A loop phenylalanine, flanked by tyrosines and a string of arginines, marked the site studied on a ferric siderophore reductase C-terminal domain-containing protein from Frankiaceae. The designs were 65-residue minibinders. All structures and outcomes here were predicted by computation, and none was measured in an experiment.

Target sequence: MKQSVNERRTGSAASPAAPSREVAPEGTAPEFSGGTVQCAEPPFEASLRDLAEVLEPRGVQFGMPDGPGWADCAFLTGPAGVAEALARVGDTHGASPEVAASYLANWYSANVAAPAIACFVLLHRVPALTPATMSLRVLDGGWFDQTAFHRPAMTVLADDPIAGGATAGDGMNARIGVVGDVAALRGRLVEEVLAHLQPFVEELRGRVRLGLPALWGAVAAQCARAFLLTERATGDPHLGRVEADAFFSRATPTIRARPRWHEFVHHGRRYTGIRRGSCCLAYRLGDDYCTSCPFTGDQDREERLRAWIDTQGNGGLAV

Starting binder: MEKKIKMLEIMLRELEELIKEFEETAAKGSSPENIEKLIEISERIDMILKEFDYVFSELIKEMQQ

Co-folded model of the target and the binder:
């Protein structure tokens, strides 16, 4: 008998049906120790290195990688790139076009949004997300495991140590923008994330029978997961959710189907998960329901999350 | 079969709550904020109805085997 897509997906961090490190125990000691800025690296590269452990198993890097699987995001978000990605997922997993599009909306947006959100929450810096300046590494199964930034462009607060250097007037310094407060920086994050993902979402919408609310609902779920991941890293169990709620308020009306928070207790510890605003469609492939499924009861979601925490999700990352 | 039936039941319960929310929002008038809320509720209803149709079709196929 042929091995099914479902068996492979239990070992993959990319599955939209599987929980990930965003299910964080409340009161967990911080995984992030506040950026080791004493490194001699350029600030952008230092920022990515400081985020690397939090983002695992997602890789982030600075540069122009070439090699197997690497593609720039201008291609990945364009007509040819989206058509190729849909065909790969359909061929590899036996997915209908709608299911393939749902997986891609989740997988692609997670790899764009998670580094940006982590950078914003943990460092108060927002990288530029222009598709022509980014690449992802595409794996044989159609998901992504690494994000590369080609340029050291970001927006920071006025009190950031690099803000003064950003005004020096050479080409390197022209890549640092400055805003006056966290609310303005959050607005920049929303603008960067939505602007990057909009052509991708529109291209998917044009090729399959999923509406914009469902596709943006997948993006919203991945953004919420990224905020929960940063909550785990900060030692402030509510910071990720507070920033996520502010993010979603700013992302309206593009994102209306935002996820809801779901809090529960397991072995004396508090955990936070999500209930999606739109279905991931994983159940259509014969998979079990995802741990964030909007069409299962709260107790059923909790039971699946508790089982995942007790087995392979304990310690953060579902790979 | 039991999982599909439970899923359909939850979808119906969600629709009931959305109908209540729609009526409450519509009663508040036509402010831009209320109009955006009505659009959100309508989009959520549409998404649930599409998934209901799919799951129900799959349930019927299973029952006919």
């Amino acid at each position: 008998m042929k091995q099914s897509v479902n068996e492979r997906r239990t070992g993959s961090a990319a599955s939209p049906a599987a929980p990930s490190r965003e299910v964080a125990p409340e009161g967990t000691a911080p995984e992030f120790s506040g950026g080791t800025v004493q490194c001699a690296e350029p600030p952008f590269e230092a920022s990515l290195r400081d985020l690397a452990e939090v983002l695992e198993p997602r890789g982030v890097q600075f540069g122009m990688p070439d090699g197997p699987g690497w593609a720039d995001c201008a291609f990945l978000t364009g007509p040819a790139g989206v058509a190729e990605a849909l065909a790969r997922v359909g061929d590899t997993h036996g997915a209908s076009p709608e299911v393939a599009a749902s997986y891609l909306a989740n997988w692609y947006s997670a790899n764009v949004a998670a580094p940006a959100i982590a950078c914003f929450v943990l460092l108060h810096r927002v990288p530029a997300l222009t598709p022509a300046t980014m690449s992802l590494r595409v794996l044989d199964g159609g998901w992504f495991d690494q994000t590369a930034f080609h340029r050291p462009a970001m927006t920071v607060l006025a009190d950031d140590p690099i803000a003064g250097g950003a005004t020096a007037g050479d080409g390197m310094n022209a890549r640092i923008g400055v805003v006056g407060d966290v609310a303005a920086l959050r607005g920049r994050l929303v603008e960067e994330v939505l602007a990057h993902l909009q052509p991708f979402v529109e291209e998917l919408r044009g090729r399959v029978r999923l509406g914009l609310p469902a596709l943006w609902g997948a993006v919203a779920a991945q953004c919420a997961r990224a905020f929960l991941l940063t909550e785990r890293a900060t030692g402030d169990p509510h910071l990720g959710r507070v920033e996520a709620d502010a993010f979603f308020s700013r992302a309206t009306p593009t994102i209306r189907a935002r996820p809801r928070w779901h809090e529960f207790v397991h072995h004396g510890r508090r955990y936070t998960g999500i209930r999606r605003g739109s279905c991931c469609l994983a159940y259509r492939l014969g998979d079990d329901y995802c741990t964030s499924c909007p069409f299962t009861g709260d107790q059923d979601r909790e039971e699946r999350l508790r089982a995942w925490i007790d087995t392979q999700g304990n310690g953060g990352l579902a790979v | 079969m039991e999982k599909k039936i439970k899923m359909l039941e939850i979808m119906l319960r969600e629709l009931e709550e959305l109908i209540k929310e729609f009526e409450e929002t519509a009663a508040k008038g036509s402010s831009p904020e209320n109009i955006e809320k009505l659009i959100e509720i309508s989009e959520r209803i549409d998404m649930i109805l599409k998934e209901f149709d799919y799951v129900f079709s799959e349930l019927i196929k299973e029952m006919q085997q």

That phenylalanine was the target's Phe295. At the start it touched Met7, Ile10 and Met11 of the binder's first helix, and Ile48 and Glu51 of the second. The binder's Glu14 formed a salt bridge with target Arg275, its Glu36 and Glu43 with Arg256, and its Glu51 with Arg284. Every swap below was made in the binder, and each mutant was built on and compared with the best design so far.

The first mutant, p.Met11Ile, ranked about level with the start and was not kept. Branched isoleucine rested on target Phe295 as flexible methionine had. Nearby, gains and losses appeared to cancel: binder Ile10 reached target Tyr289, for example, while binder Met7 left Phe295.

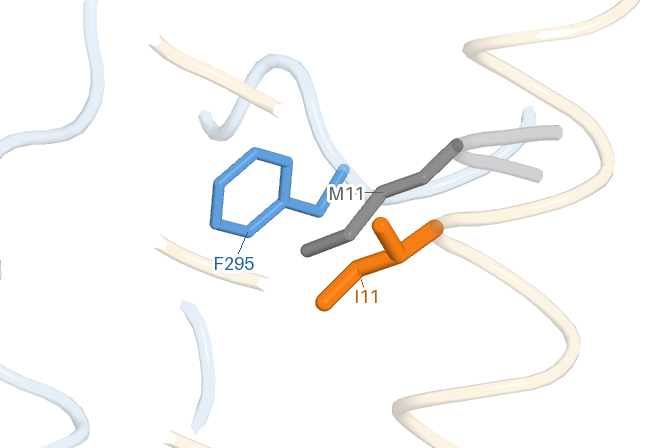
The p.Met11Ile swap beside target Phe295, with the old side chain gray, the new one orange and the target blue. Only one of the repeated predictions is pictured each time, with dashes for its possible hydrogen bonds; some don't hold up in repeat predictions, and the text doesn't count them.

With p.Ile10Met, also in the first helix, the design ranked higher, and the swap was carried forward. Position 10 kept target Thr296 and traded Phe295 for Tyr289, perhaps through methionine's longer reach. Binder Glu21 also gained a salt bridge to target Arg260, although binder Lys3 lost one to Asp288.

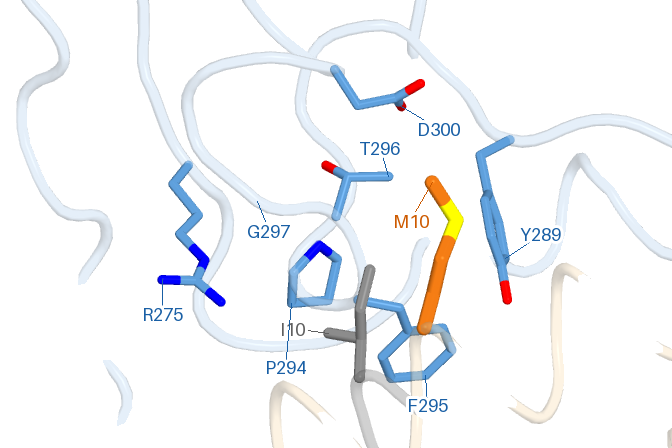
The p.Ile10Met swap among target Tyr289, Phe295 and Thr296.

A mutant combining p.Glu43Trp, p.Glu51Trp and p.Tyr54Trp scored far below the best design so far. These second-helix positions had supplied salt bridges to target Arg256 and Arg284, plus a hydrogen bond and packing at Tyr283. The mutant could not be placed reliably on the target. Three bulky rings may have crowded the interface, but no single swap could be blamed.

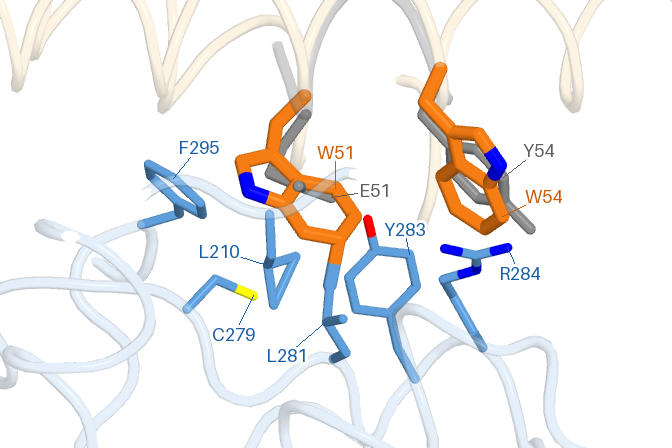
The p.Glu51Trp and p.Tyr54Trp swaps near target Tyr283, Arg284 and Phe295.

Predicted affinity was also much lower for p.Glu43Lys alone. The glutamate had lain against target Pro213 and paired with Arg256, whereas the lysine mutant had no dependable binding geometry. Repulsion between lysine and that arginine was a plausible cause.

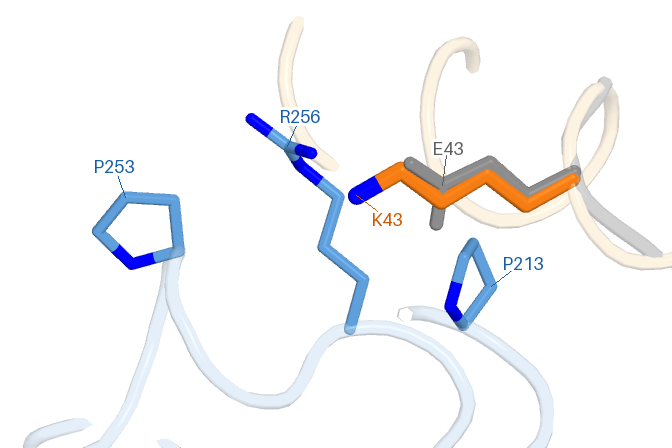
The p.Glu43Lys swap laid onto the earlier design's pose, near target Pro213 and Arg256.

In the first helix, p.Glu21Trp left the ranking essentially unchanged and was set aside. The salt bridge to target Arg260 disappeared, and tryptophan found no lasting partner, suggesting that this ion pair contributed little.

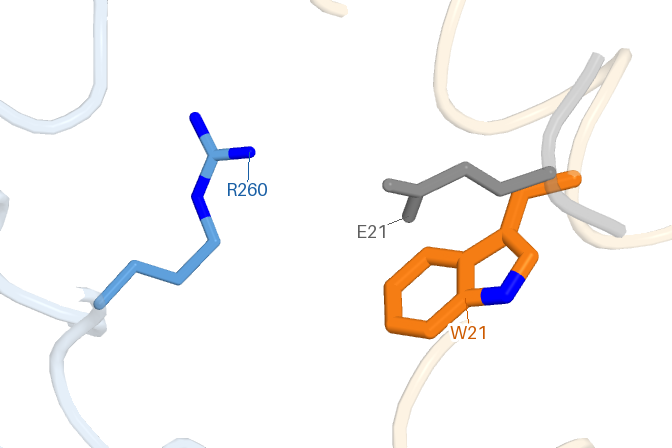
The p.Glu21Trp swap with target Arg260.

Together, p.Glu43Asp, p.Met47Gln and p.Glu51Ala were expected to reduce affinity sharply. Binder Met47 had covered target Pro213, Ala214 and Ser278, between the glutamates paired with Arg256 and Arg284. No trustworthy complex emerged. Shortening one acid, removing another and making position 47 polar could each have contributed.

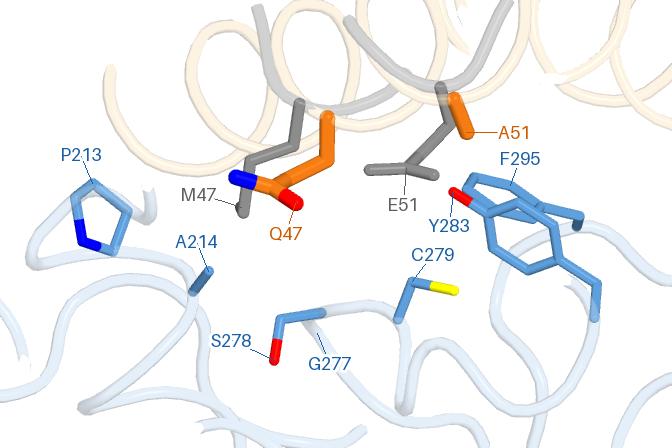
The p.Met47Gln and p.Glu51Ala swaps near target Pro213, Ala214, Tyr283 and Phe295.

The p.Glu14Tyr mutant scored above the best design so far and replaced it. Where glutamate had formed a salt bridge with target Arg275, tyrosine lay against Arg275, Pro294 and Phe295. Binder Glu17 took over the bridge, and binder Met7 and Met10 regained Phe295. An aromatic ring probably suited this spot because it offered a broad face to arginine, proline and phenylalanine alike.

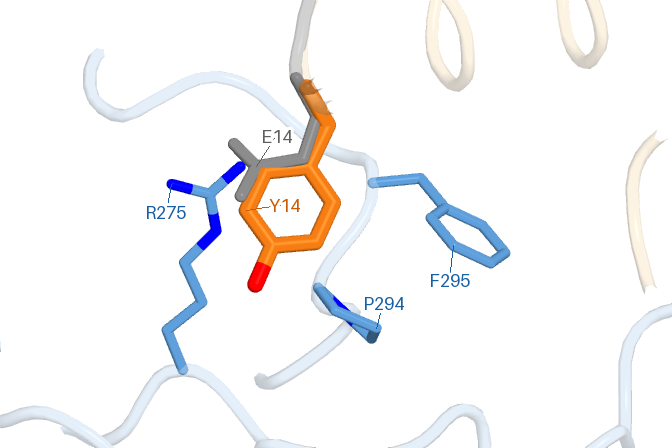
The p.Glu14Tyr swap beside target Arg275, Pro294 and Phe295.

Farther along the first helix, p.Glu23Lys ranked lower. Neither residue touched the target consistently, though binder Glu36 lost packing against target Thr252 and Arg256, and binder Met47 against Pro213. Direct contacts did not explain the result; added positive charge may have been unwelcome near an arginine-rich site.

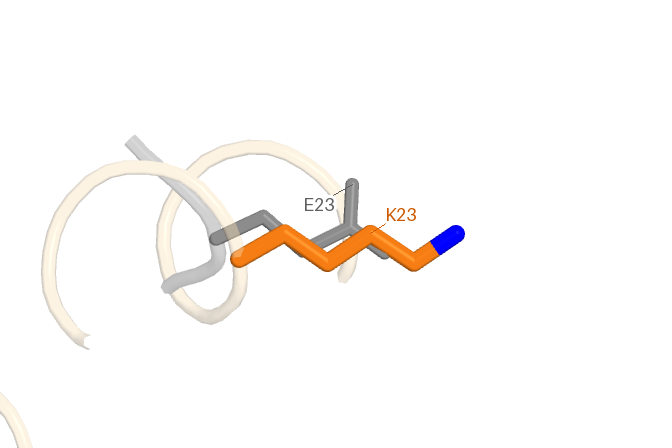
The p.Glu23Lys swap, with no target residue close enough to draw.

For p.Met10Ala, predicted affinity was lower. Methionine had spanned target Tyr289, Phe295 and Thr296, but alanine only grazed Phe295, and binder Met7 lost that ring too. A methyl group seemed too small to cover this loop.

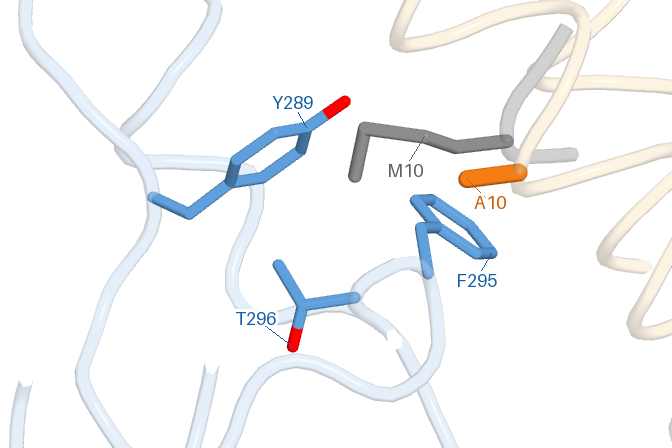
The p.Met10Ala swap facing target Tyr289, Phe295 and Thr296.

The combination of p.Met10Ile, p.Arg44Phe and p.Val55Tyr ranked far worse. Binder Arg44 had touched target Ala257 and Arg260 and hydrogen-bonded to the Arg258 backbone, while binder Val55 had met Tyr283. The new arrangement was too uncertain to interpret. Isoleucine had already trailed methionine at position 10, but its share could not be separated from that of the two aromatics.

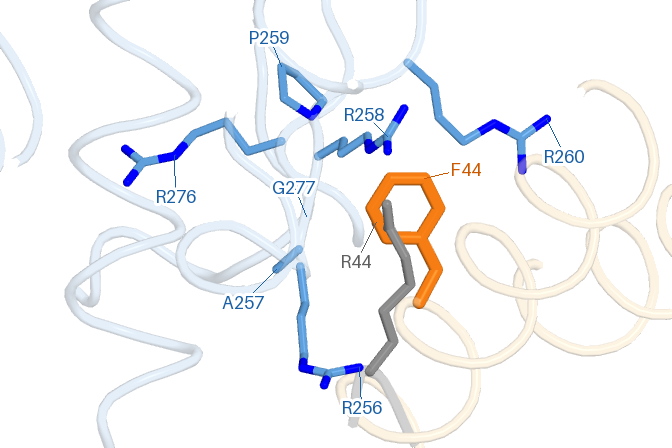
The p.Arg44Phe swap near target Ala257, Arg258 and Arg260.

Another triple mutant, p.Met10Lys with p.Glu36Asp and p.Arg44Gln, scored far below the best design so far. Lys10 formed salt bridges with target Asp288 and Asp300 and kept Tyr289, but gave up Phe295 and Thr296. Asp36 retained the bridge to target Arg256 without the former packing, and Gln44 replaced arginine's contacts with a hydrogen bond to the target's Gly277 backbone. The new polar contacts apparently did not repay the combined losses.

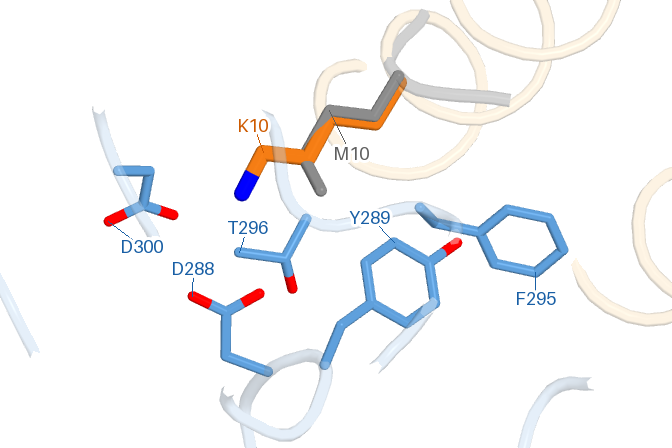
The p.Met10Lys swap among target Asp288, Tyr289, Phe295 and Asp300.

On its own, p.Glu36Gln in the second helix was expected to reduce affinity. Glutamine still touched target Thr252 but lost both the salt bridge and the packing at Arg256, which binder Ile39 and Glu40 also left. Because glutamine is close to glutamate in size, the missing charge was the likely cause.

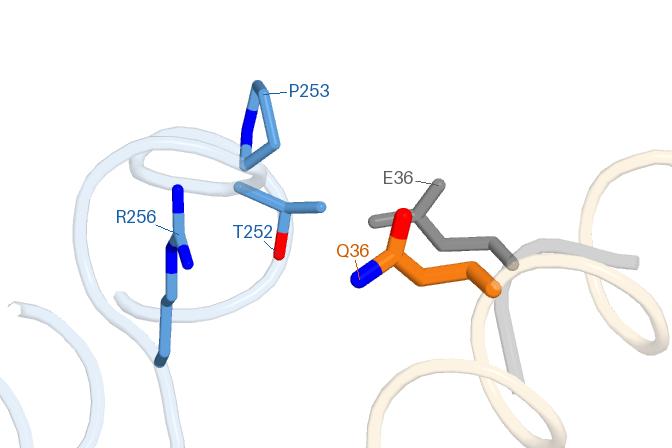
The p.Glu36Gln swap beside target Thr252, Pro253 and Arg256.

Tried again, now alongside Met10 and Tyr14, p.Met11Ile ranked better and was kept. Position 11 touched target Phe295 before and after, and binder Ile48 regained contact with the ring. A formerly neutral swap had become useful, possibly because its new neighbors changed the fit around Phe295.

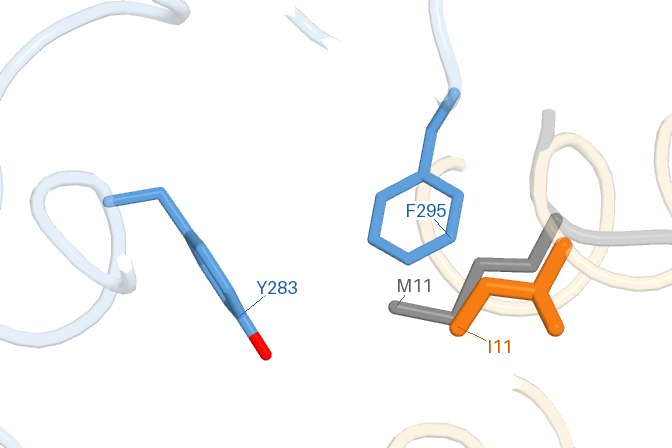
The p.Met11Ile swap with target Tyr283 and Phe295.

Predicted affinity was higher with p.Glu43Val, p.Arg44Ile and p.Ile48Thr, and all three were carried forward. Val43 stayed against target Pro213 and Arg256 without a salt bridge, Ile44 kept only target Ala257, and Thr48 merely brushed Phe295. Binder Glu40 gained packing and a salt bridge with target Arg258. Removing binder Arg44 from beside target Arg260 may have eased repulsion, although no swap was tested alone.

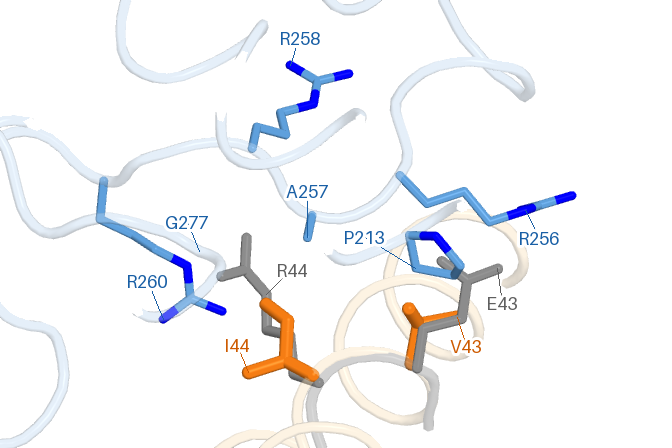
The p.Arg44Ile and p.Glu43Val swaps near target Pro213, Arg256, Ala257 and Arg260.

The p.Glu51Met mutant ranked much lower. Methionine lay against target Cys279, Leu281, Tyr283 and Phe295, but lacked glutamate's hydrogen bond to Tyr283 and salt bridge to Arg284. Wider nonpolar contact seemed a poor substitute for those polar links.

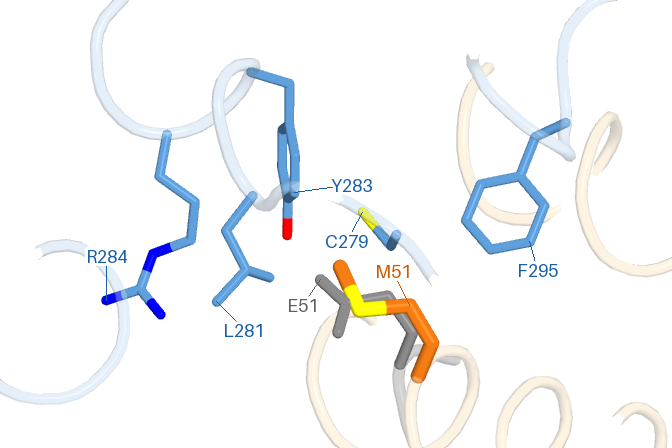
The p.Glu51Met swap among target Cys279, Leu281, Tyr283, Arg284 and Phe295.

Little changed in the ranking with p.Val43Thr, so valine stayed. The similarly shaped threonine kept target Pro213 but lost Arg256, while binder Glu40 exchanged its salt bridge and packing at target Arg258 for a backbone hydrogen bond. A small, uncharged side chain appeared sufficient here.

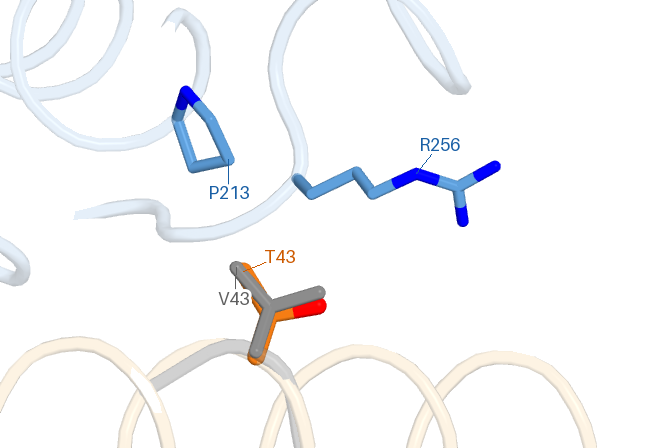
The p.Val43Thr swap beside target Pro213 and Arg256.

Reversing a charge with p.Glu51Lys gave a far lower predicted affinity. Glutamate had engaged target Tyr283, Arg284 and Phe295; with lysine, the binder's placement was unresolved. A positive charge facing Arg284 was probably unfavorable, and the result agreed with the methionine mutant in pointing to a need for the carboxylate.

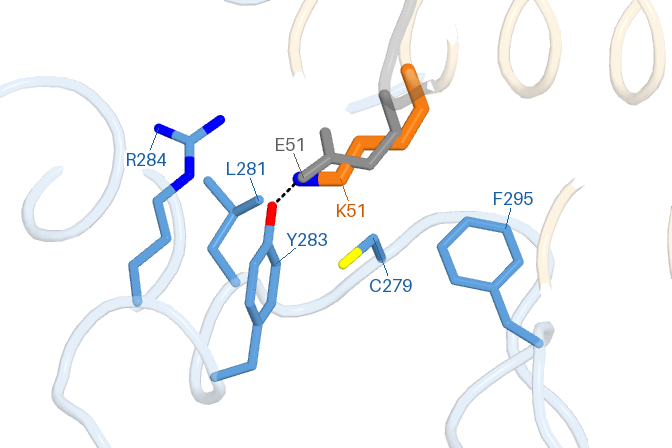
The p.Glu51Lys swap near target Tyr283, Arg284 and Phe295.

The best design overall carried p.Ile10Met, p.Met11Ile, p.Glu14Tyr, p.Glu43Val, p.Arg44Ile and p.Ile48Thr. It ranked far higher than the start, and its interface was predicted with confidence.

Final binder: MEKKIKMLEMILRYLEELIKEFEETAAKGSSPENIEKLIEISVIIDMTLKEFDYVFSELIKEMQQ

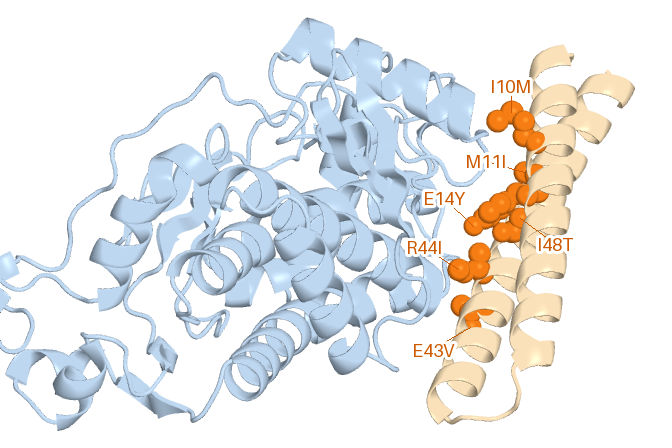
The final complex, with the target pale blue, the binder pale orange and side chains that differ from the start as orange spheres.

On the binder's first helix, the predictions favored nonpolar cover for the target's Phe295 loop: Met7, a long Met10, a branched Ile11 and an aromatic Tyr14, with Glu17 alongside to pair with target Arg275. On the second helix, they favored two acidic anchors, Glu36 for target Arg256 and especially Glu51 for Tyr283 and Arg284. Between these, the binder's uncharged Val43, Ile44 and Met47 suited the target surface around Pro213, Ala214 and Ala257, with threonine tolerated at 43. The predictions disfavored trimming position 10 to alanine, removing either anchor's charge, adding several bulky aromatics at once to the second helix, and placing lysine at 23, 43 or 51 against this arginine-rich target.